# Mutating a minibinder against a bacterial YdhG-like protein

The target is a bacterial YdhG-like domain-containing protein.

Target sequence: MRTIETYGQFHEILIDATPPVQDLAFELRTLIQEVYPDVVEVPWPRQRITGFGIGPKKMSEHFCYIAVHRHHINLGFNHGGCLDDPTGLLGGEGKKFRHIKLATPDDIDHGALRQLLEIALYERRAALS

Starting binder: MMTLEEILDRAWEIADRYPDSPQYDLVVGLYEAVFALLLGDDDEDLREEAEELFEAIDFEEIA

Folding the sequences together gives this model.
Amino acid sequence: MRTIETYGQFHEILIDATPPVQDLAFELRTLIQEVYPDVVEVPWPRQRITGFGIGPKKMSEHFCYIAVHRHHINLGFNHGGCLDDPTGLLGGEGKKFRHIKLATPDDIDHGALRQLLEIALYERRAALS
Amino acid sequence: MMTLEEILDRAWEIADRYPDSPQYDLVVGLYEAVFALLLGDDDEDLREEAEELFEAIDFEEIA
Repeated sequence: MRTIETYGQFHEILIDATPPVQDLAFELRTLIQEVYPDVVEVPWPRQRITGFGIGPKKMSEHFCYIAVHRHHINLGFNHGGCLDDPTGLLGGEGKKFRHIKLATPDDIDHGALRQLLEIALYERRAALS
Repeated sequence: MMTLEEILDRAWEIADRYPDSPQYDLVVGLYEAVFALLLGDDDEDLREEAEELFEAIDFEEIA
């Protein structure tokens, strides 16, 4: 994984989160890296978001993001509106973005989230080809 | 008139404080669209989406 720290570091997005939510953020970041070991991460600490992509560009190259709240996380999908969602995990009403609200480790189905992250990754690869 | 940064901060705070609101997905959607606009991926579809979401949210009902 390559982290581009132009705006700041990943740990800075955790500053207001409870310890369980901090642990959850690290777990999700690890899962994303397992799906795509060469992923490019760009943290935005002011917005409490870190984005993940094939490259550093927030919309054209990113396929997901982690937004860290005090008591929960949004795992977002920048192009979620056109993704196949076989287990029905995605929420949201935007044209492009979808998201999943995660508050506890029990909210993480690793198999289902891994599958969805792979779908999102391959969608972005196809779009950029 | 609220700036994009002010809209982002308000939507973020509402999503942070009221994660169980029935309007949560609309609020996060607004936050996502404005975030995309602020950091350089400005397009007309995102602007229209942000405007539609802002008008759809009943901010007085959430608080």

All structures and binding outcomes here are computed predictions, not measurements.

## Tyr24→Asp, Phe35→Tyr and Leu38→Phe

Problem: The starting binder is the first template. How do these helix 2 mutations affect it?

Solution: Predicted affinity decreases sharply. In the template, Tyr24 hydrogen-bonds to target His72 and Asn74, Phe35 nestles among target Trp44, Gln47, Ile49 and Lys58, and Leu38 makes no lasting contact. The design cannot be placed reliably, and no single mutation can be blamed.

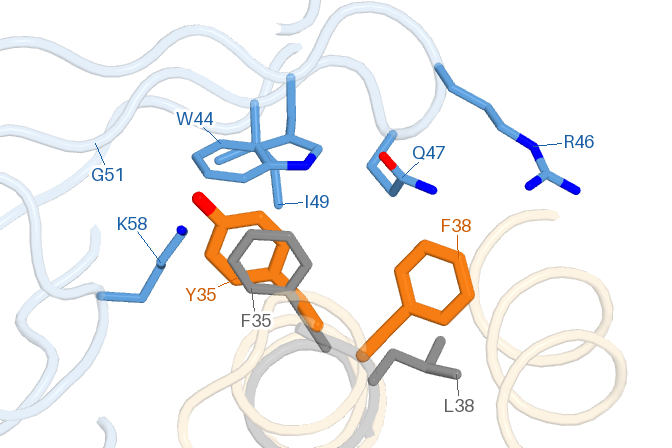
Phe35→Tyr and Leu38→Phe near target Trp44, Ile49 and Lys58, with old side chains gray, new ones orange and target residues blue. These views use one predicted model apiece and draw its polar contacts as dashes; a bond that most other predictions lack is treated as absent in the text.

## Tyr24→Ser

Problem: Can serine's hydroxyl stand in for tyrosine's?

Solution: The calculation strongly disfavors it. The hydrogen bonds to target His72 and Asn74 vanish, as does packing against target Lys101. Serine is probably too short to reach them.

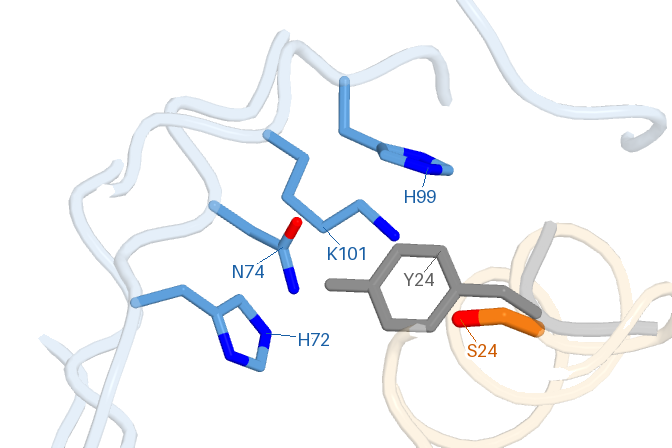
Tyr24→Ser beside target His72, Asn74 and Lys101.

## Pro19→Lys and Leu39→Met

Problem: What follows from lysine in the first loop and methionine in helix 2?

Solution: The pair is predicted to diminish binding greatly. Position 19 still meets target His72 and Lys101, and position 39 target Trp44 and Lys58. Binder Asp20 loses its salt bridge to target Lys101 while binder Trp12 gains a hydrogen bond, so the contacts explain little.

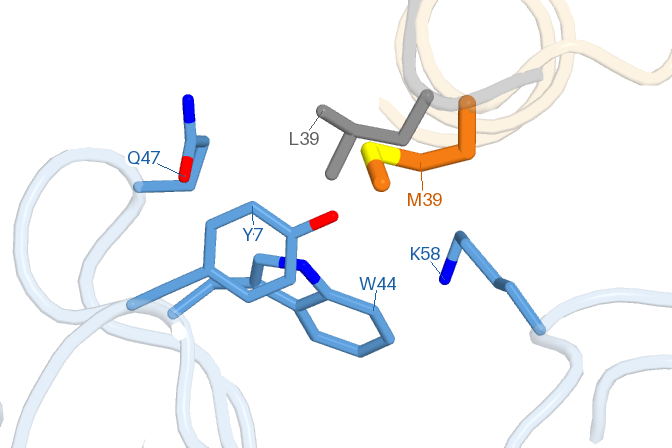
Leu39→Met beside target Trp44 and Lys58.

## Asp16→Thr

Problem: How does threonine compare with aspartate in helix 1?

Solution: Predicted affinity decreases steeply. Binder Asp16 hydrogen-bonds to target His69 and the Arg70 backbone, and pairs with that arginine's charge. Neutral threonine cannot form the salt bridge, which may help explain why the design's placement becomes uncertain.

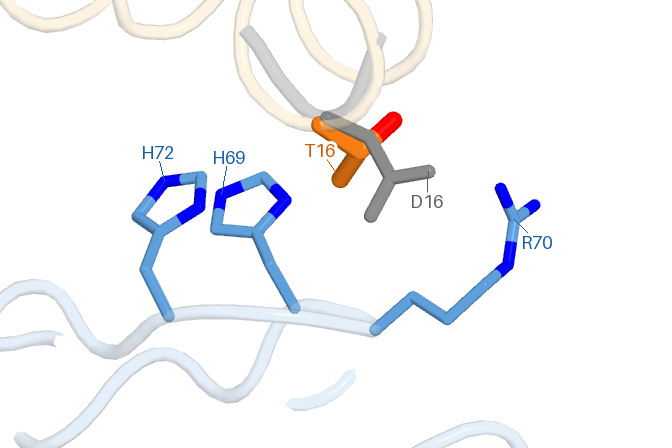
Asp16→Thr, overlaid on the template's pose, near target His69 and Arg70.

## Ala15→Asn, Glu32→Lys and Asp41→Glu

Problem: What do an added amide, a reversed charge and a longer acid achieve?

Solution: They are heavily disfavored by the calculation, which finds no dependable arrangement. In the template, Ala15 grazes target His69 and His72, Glu32 hydrogen-bonds to target Tyr65, and Asp41 touches target Met59. Lysine may suit this lysine-rich target surface poorly, but its effect is not isolated.

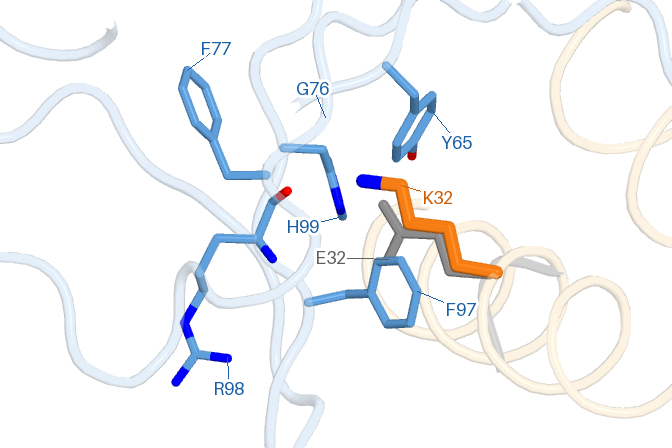
Glu32→Lys, overlaid on the template's pose, near target Tyr65 and Phe97.

## Asp25→Asn, Phe35→Trp and Leu46→Lys

Problem: How do helices 2 and 3 respond to these mutations?

Solution: Modelled affinity decreases greatly, and the binding geometry is unresolved. The template's Asp25 hydrogen-bonds to target His99, its Phe35 lies against target Trp44 and Ile49, and its Leu46 skims target Phe97. Crowding by tryptophan or the shift toward positive charge could be responsible.

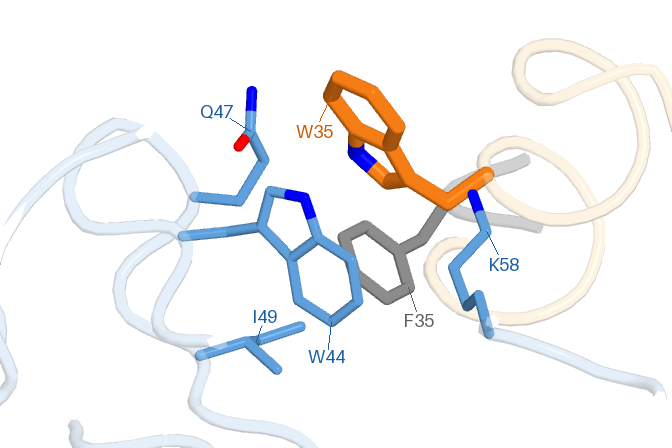
Phe35→Trp, overlaid on the template's pose, among target Trp44, Gln47, Ile49 and Lys58.

## Trp12→Met, Ala15→Ile and Asp41→Glu

Problem: What if helix 1's nonpolar residues change alongside the second loop's acid?

Solution: The calculation strongly disfavors this design. Met12 touches target Gln47 and Arg48, giving up tryptophan's contacts with Ala67, Val68 and His69. Ile15 reaches target His69 and Glu41 hydrogen-bonds to the target's Lys58 backbone, but binder Asp16 releases target His69 and binder Asp20 loses its salt bridge. The losses apparently outweigh the gains.

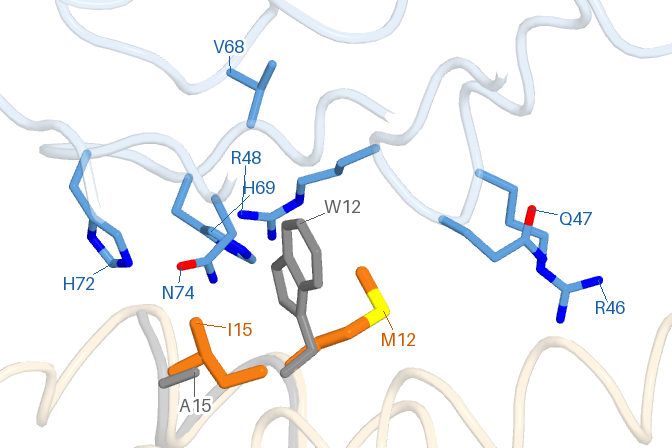
Trp12→Met and Ala15→Ile near target Arg48, Val68 and His69.

## Trp12→Tyr and Glu32→Ala

Problem: What comes of a smaller ring in helix 1 and a removed acid in helix 2?

Solution: The pair is predicted to boost binding, and this design becomes the template. Tyr12 stays against target Arg48 and His69 and hydrogen-bonds to the Val68 backbone. Ala32 loses the hydrogen bond to target Tyr65 but still touches it and Phe97. Binder Ala33 and Leu46 now also meet that phenylalanine, suggesting a closer nonpolar fit, although binder Asp16 loses its salt bridge. Neither mutation can be credited alone.

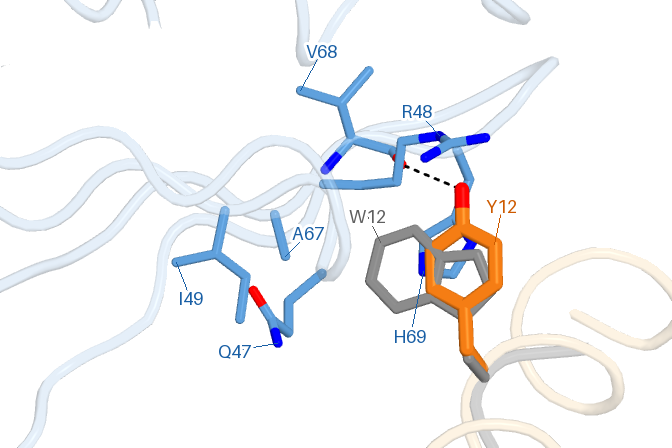
Trp12→Tyr beside target Arg48, Val68 and His69.

## Tyr31→Glu and Leu39→Arg

Problem: How does helix 2 fare with these opposite charges?

Solution: Predicted affinity decreases, and the binder docks differently. Position 31 leaves target Gln47 and Ile49 for Tyr7, Trp44 and a salt bridge with Lys58. Position 39 moves from target Trp44 and Lys58 to Tyr65 and Phe97. The new contacts seemingly fail to replace the original fit.

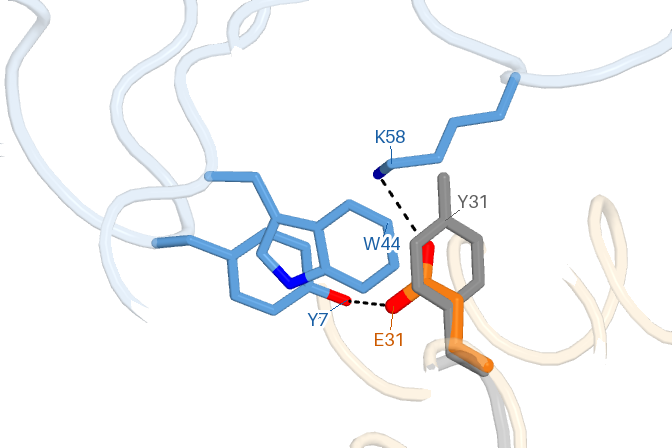
Tyr31→Glu near target Tyr7, Trp44 and Lys58, with the template overlaid on the new pose.

## Leu39→Lys

Problem: What does lysine alone do at position 39?

Solution: It is predicted to diminish binding severely, leaving no trustworthy placement. Leucine rests against target Trp44 and Lys58, so lysine probably sacrifices nonpolar packing while bringing like charges together.

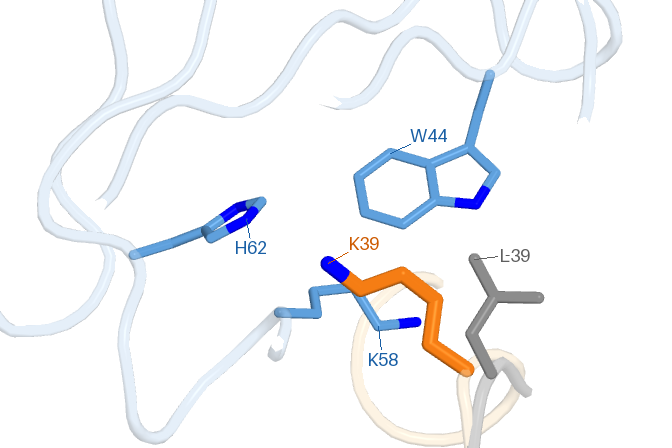
Leu39→Lys, overlaid on the template's pose, near target Trp44 and Lys58.

## Tyr24→Lys and Ala33→Val

Problem: Do a flexible cation and a branched side chain suit helix 2?

Solution: They are strongly disfavored by the calculation, and no clear binding mode emerges. The template's Ala33 touches target Phe97, while its Tyr24 bonds to target His72 and Asn74. Given the serine result, losing tyrosine is the likelier cause.

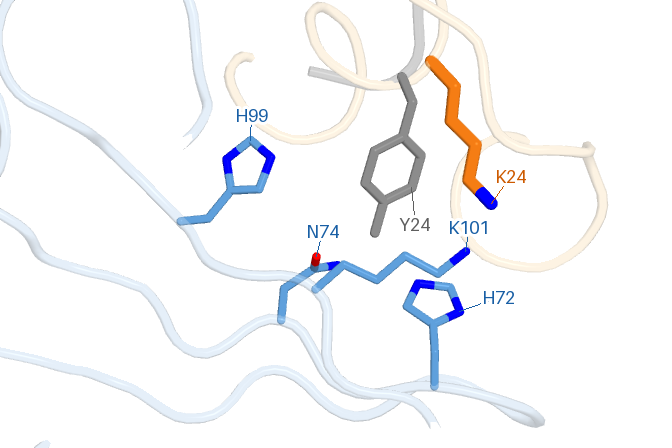
Tyr24→Lys near target His72, Asn74 and Lys101.

## Leu8→Pro and Asp45→Asn

Problem: What happens when these peripheral residues change?

Solution: Computed affinity decreases sharply, with no reliable docking. Binder Leu8 only brushes target Arg46 and Gln47, and binder Asp45 target Lys96. Proline may disrupt helix 1, though the lost negative charge could also matter.

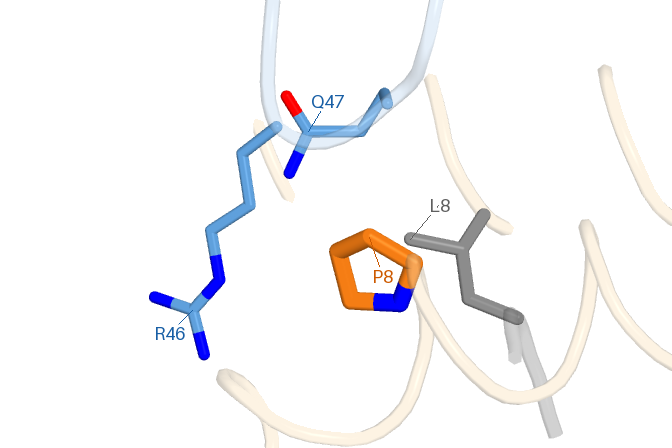
Leu8→Pro near target Arg46 and Gln47.

## Ala15→Ile

Problem: How does this helix 1 mutation behave alone?

Solution: Predicted affinity increases, and Ile15 joins the template. Alanine's backbone hydrogen bond to target His72 gives way to packing against target His69, plausibly through isoleucine's greater reach. Binder Ala36 gains contact with target Lys58, while binder Asp9 loses a salt bridge to target Arg46. A mutation from a disfavored combination can thus help in another setting.

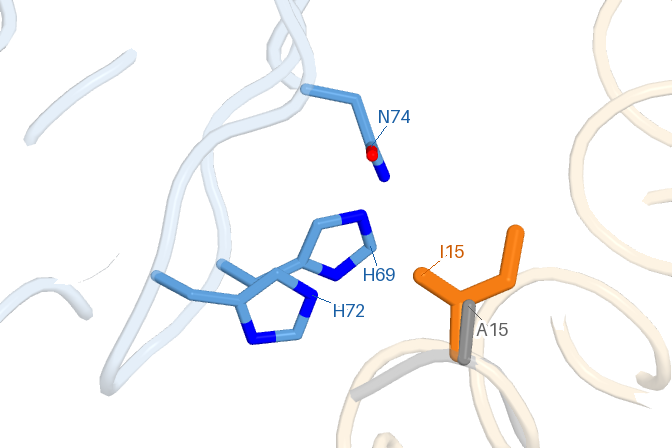
Ala15→Ile beside target His69 and His72.

## Glu49→Asp

Problem: Does shortening this helix 3 acid matter?

Solution: Predicted affinity is about the same, so the template stays. Aspartate keeps the hydrogen bonds to the target backbone at Lys95 and Lys96 but loses the one at Phe97, which appears dispensable.

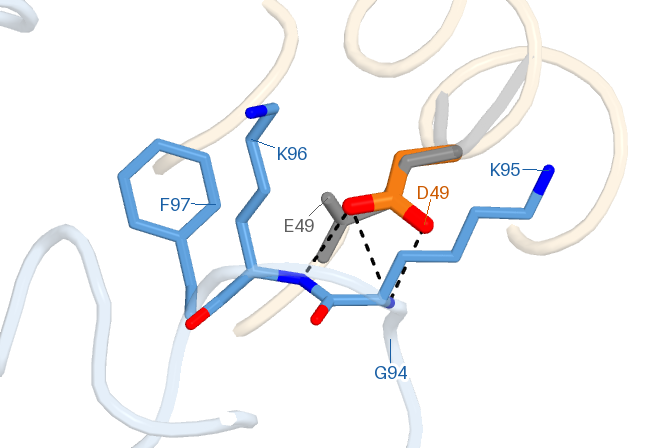
Glu49→Asp beside target Lys95, Lys96 and Phe97.

## Tyr31→His, Asp45→Glu and Glu49→Asp

Problem: What if that shortening accompanies a longer neighboring acid and histidine in helix 2?

Solution: The calculation favors the combination, and all three enter the template. Glu45 forms a salt bridge with target Lys96, which aspartate hardly reached, and Asp49 holds the same loop's backbone. Binder Leu53 gains contact with target Gly94. His31 loses tyrosine's hydrogen bond to the target's Gln47 backbone, and binder Tyr12 its bond to target Val68. The salt bridge is a plausible contributor, but is not tested alone.

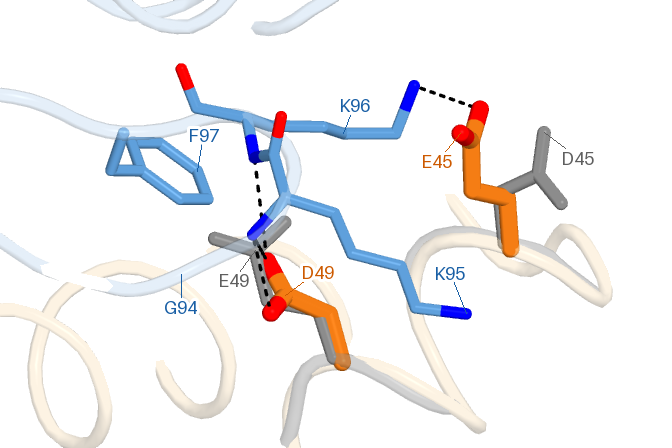
Glu49→Asp and Asp45→Glu beside target Lys95 and Lys96.

## Leu8→Glu

Problem: What does an acid contribute at this helix 1 position?

Solution: Predicted binding hardly changes, and the template keeps leucine. A glancing contact with target Gln47 becomes a hydrogen bond, plus a salt bridge to target Arg46. Competition from water may offset these peripheral bonds.

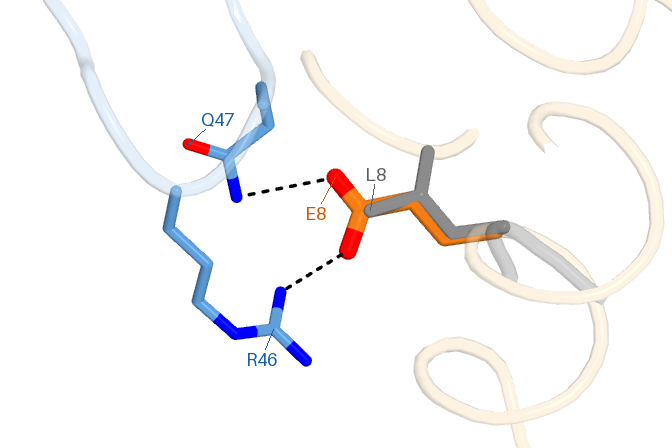
Leu8→Glu beside target Arg46 and Gln47.

## Leu26→Lys

Problem: How does lysine compare with leucine early in helix 2?

Solution: The calculation has no real preference, so leucine stays. Both touch target Glu93, and lysine adds a salt bridge there, while binder Asp20 regains its bridge to target Lys101. Extra charge pairs need not raise predicted affinity.

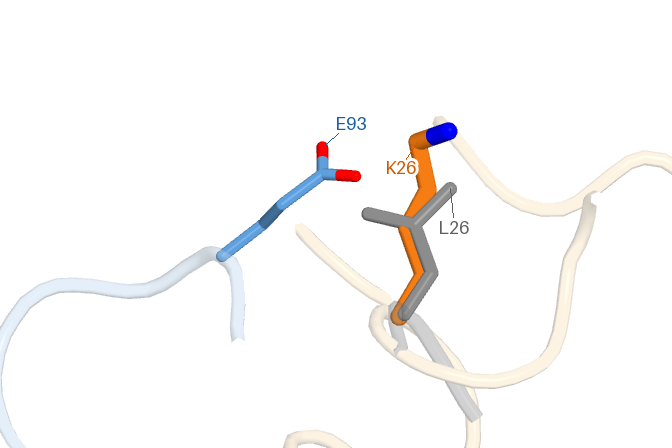
Leu26→Lys beside target Glu93.

## Gly29→Ser and Ala33→Val

Problem: What results from enlarging these small helix 2 residues?

Solution: Modelled affinity holds roughly level, and neither mutation is kept. Ser29 hydrogen-bonds to the target's Glu93 backbone, whereas glycine merely grazes target Phe97. Val33 retains alanine's contact with that ring, but binder Leu46 shifts from it to target Met59, and binder Glu52 loses its salt bridge to target Lys95. Gains and losses may cancel.

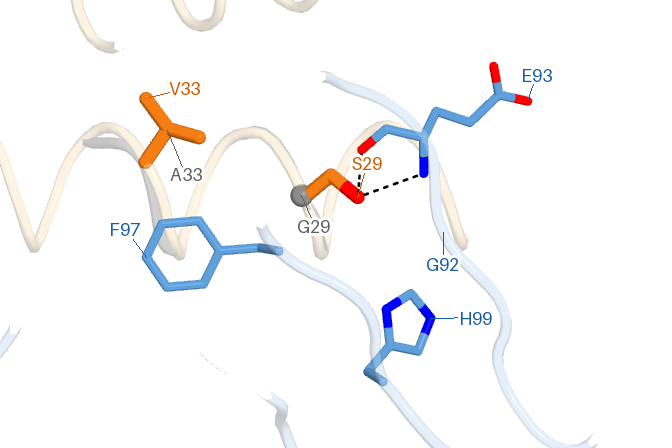
Gly29→Ser and Ala33→Val near target Glu93 and Phe97.

## Ala56→Lys

Problem: Does a positive charge here in helix 3 alter anything?

Solution: Predicted binding is essentially unchanged, and alanine remains. Neither residue consistently touches the target, which probably explains the indifference.

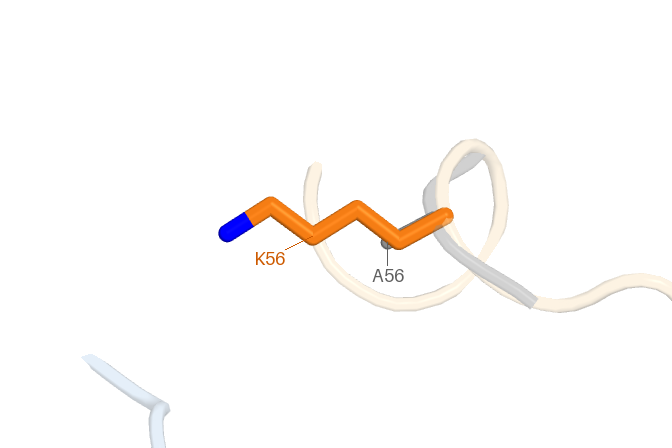
Ala56→Lys, with no target residue near enough to draw.

## What this target wants from a binder

The best design carries Trp12→Tyr, Ala15→Ile, Tyr31→His, Glu32→Ala, Asp45→Glu and Glu49→Asp. The calculation strongly favors it over the start and models its interface confidently.

Final binder: MMTLEEILDRAYEIIDRYPDSPQYDLVVGLHAAVFALLLGDDDEELREDAEELFEAIDFEEIA

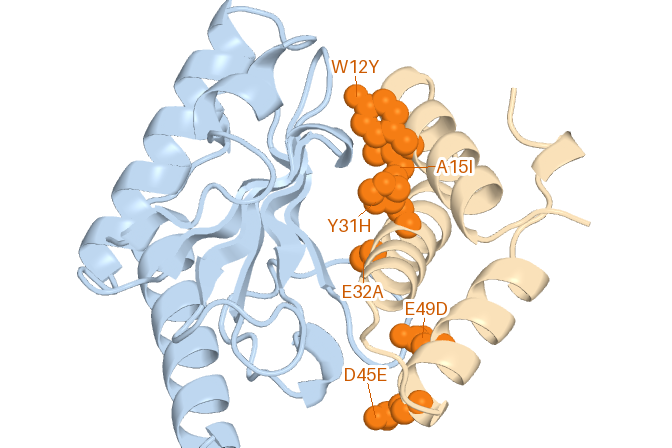
The final complex, with the target pale blue, the binder pale orange and mutated side chains as orange spheres.

In helix 1, the predictions favor aspartate at 16 for target His69 and Arg70, with isoleucine at 15 and, less certainly, an aromatic residue at 12. In helix 2, they favor tyrosine at 24 for target His72 and Asn74, small nonpolar residues at 32 and 33 against target Phe97, and phenylalanine at 35 and leucine at 39 against target Trp44 and Lys58. In helix 3, they favor acids facing target Lys95 and Lys96: glutamate at 45, and either acid at 49.

The clearest changes to avoid, according to the predictions, are serine at 24, threonine at 16 and lysine at 39. Proline at 8, lysine at 32 and larger rings at 35 are suspect, though seen only in combinations. Extra salt bridges from positions 8 and 26 bring no clear predicted gain.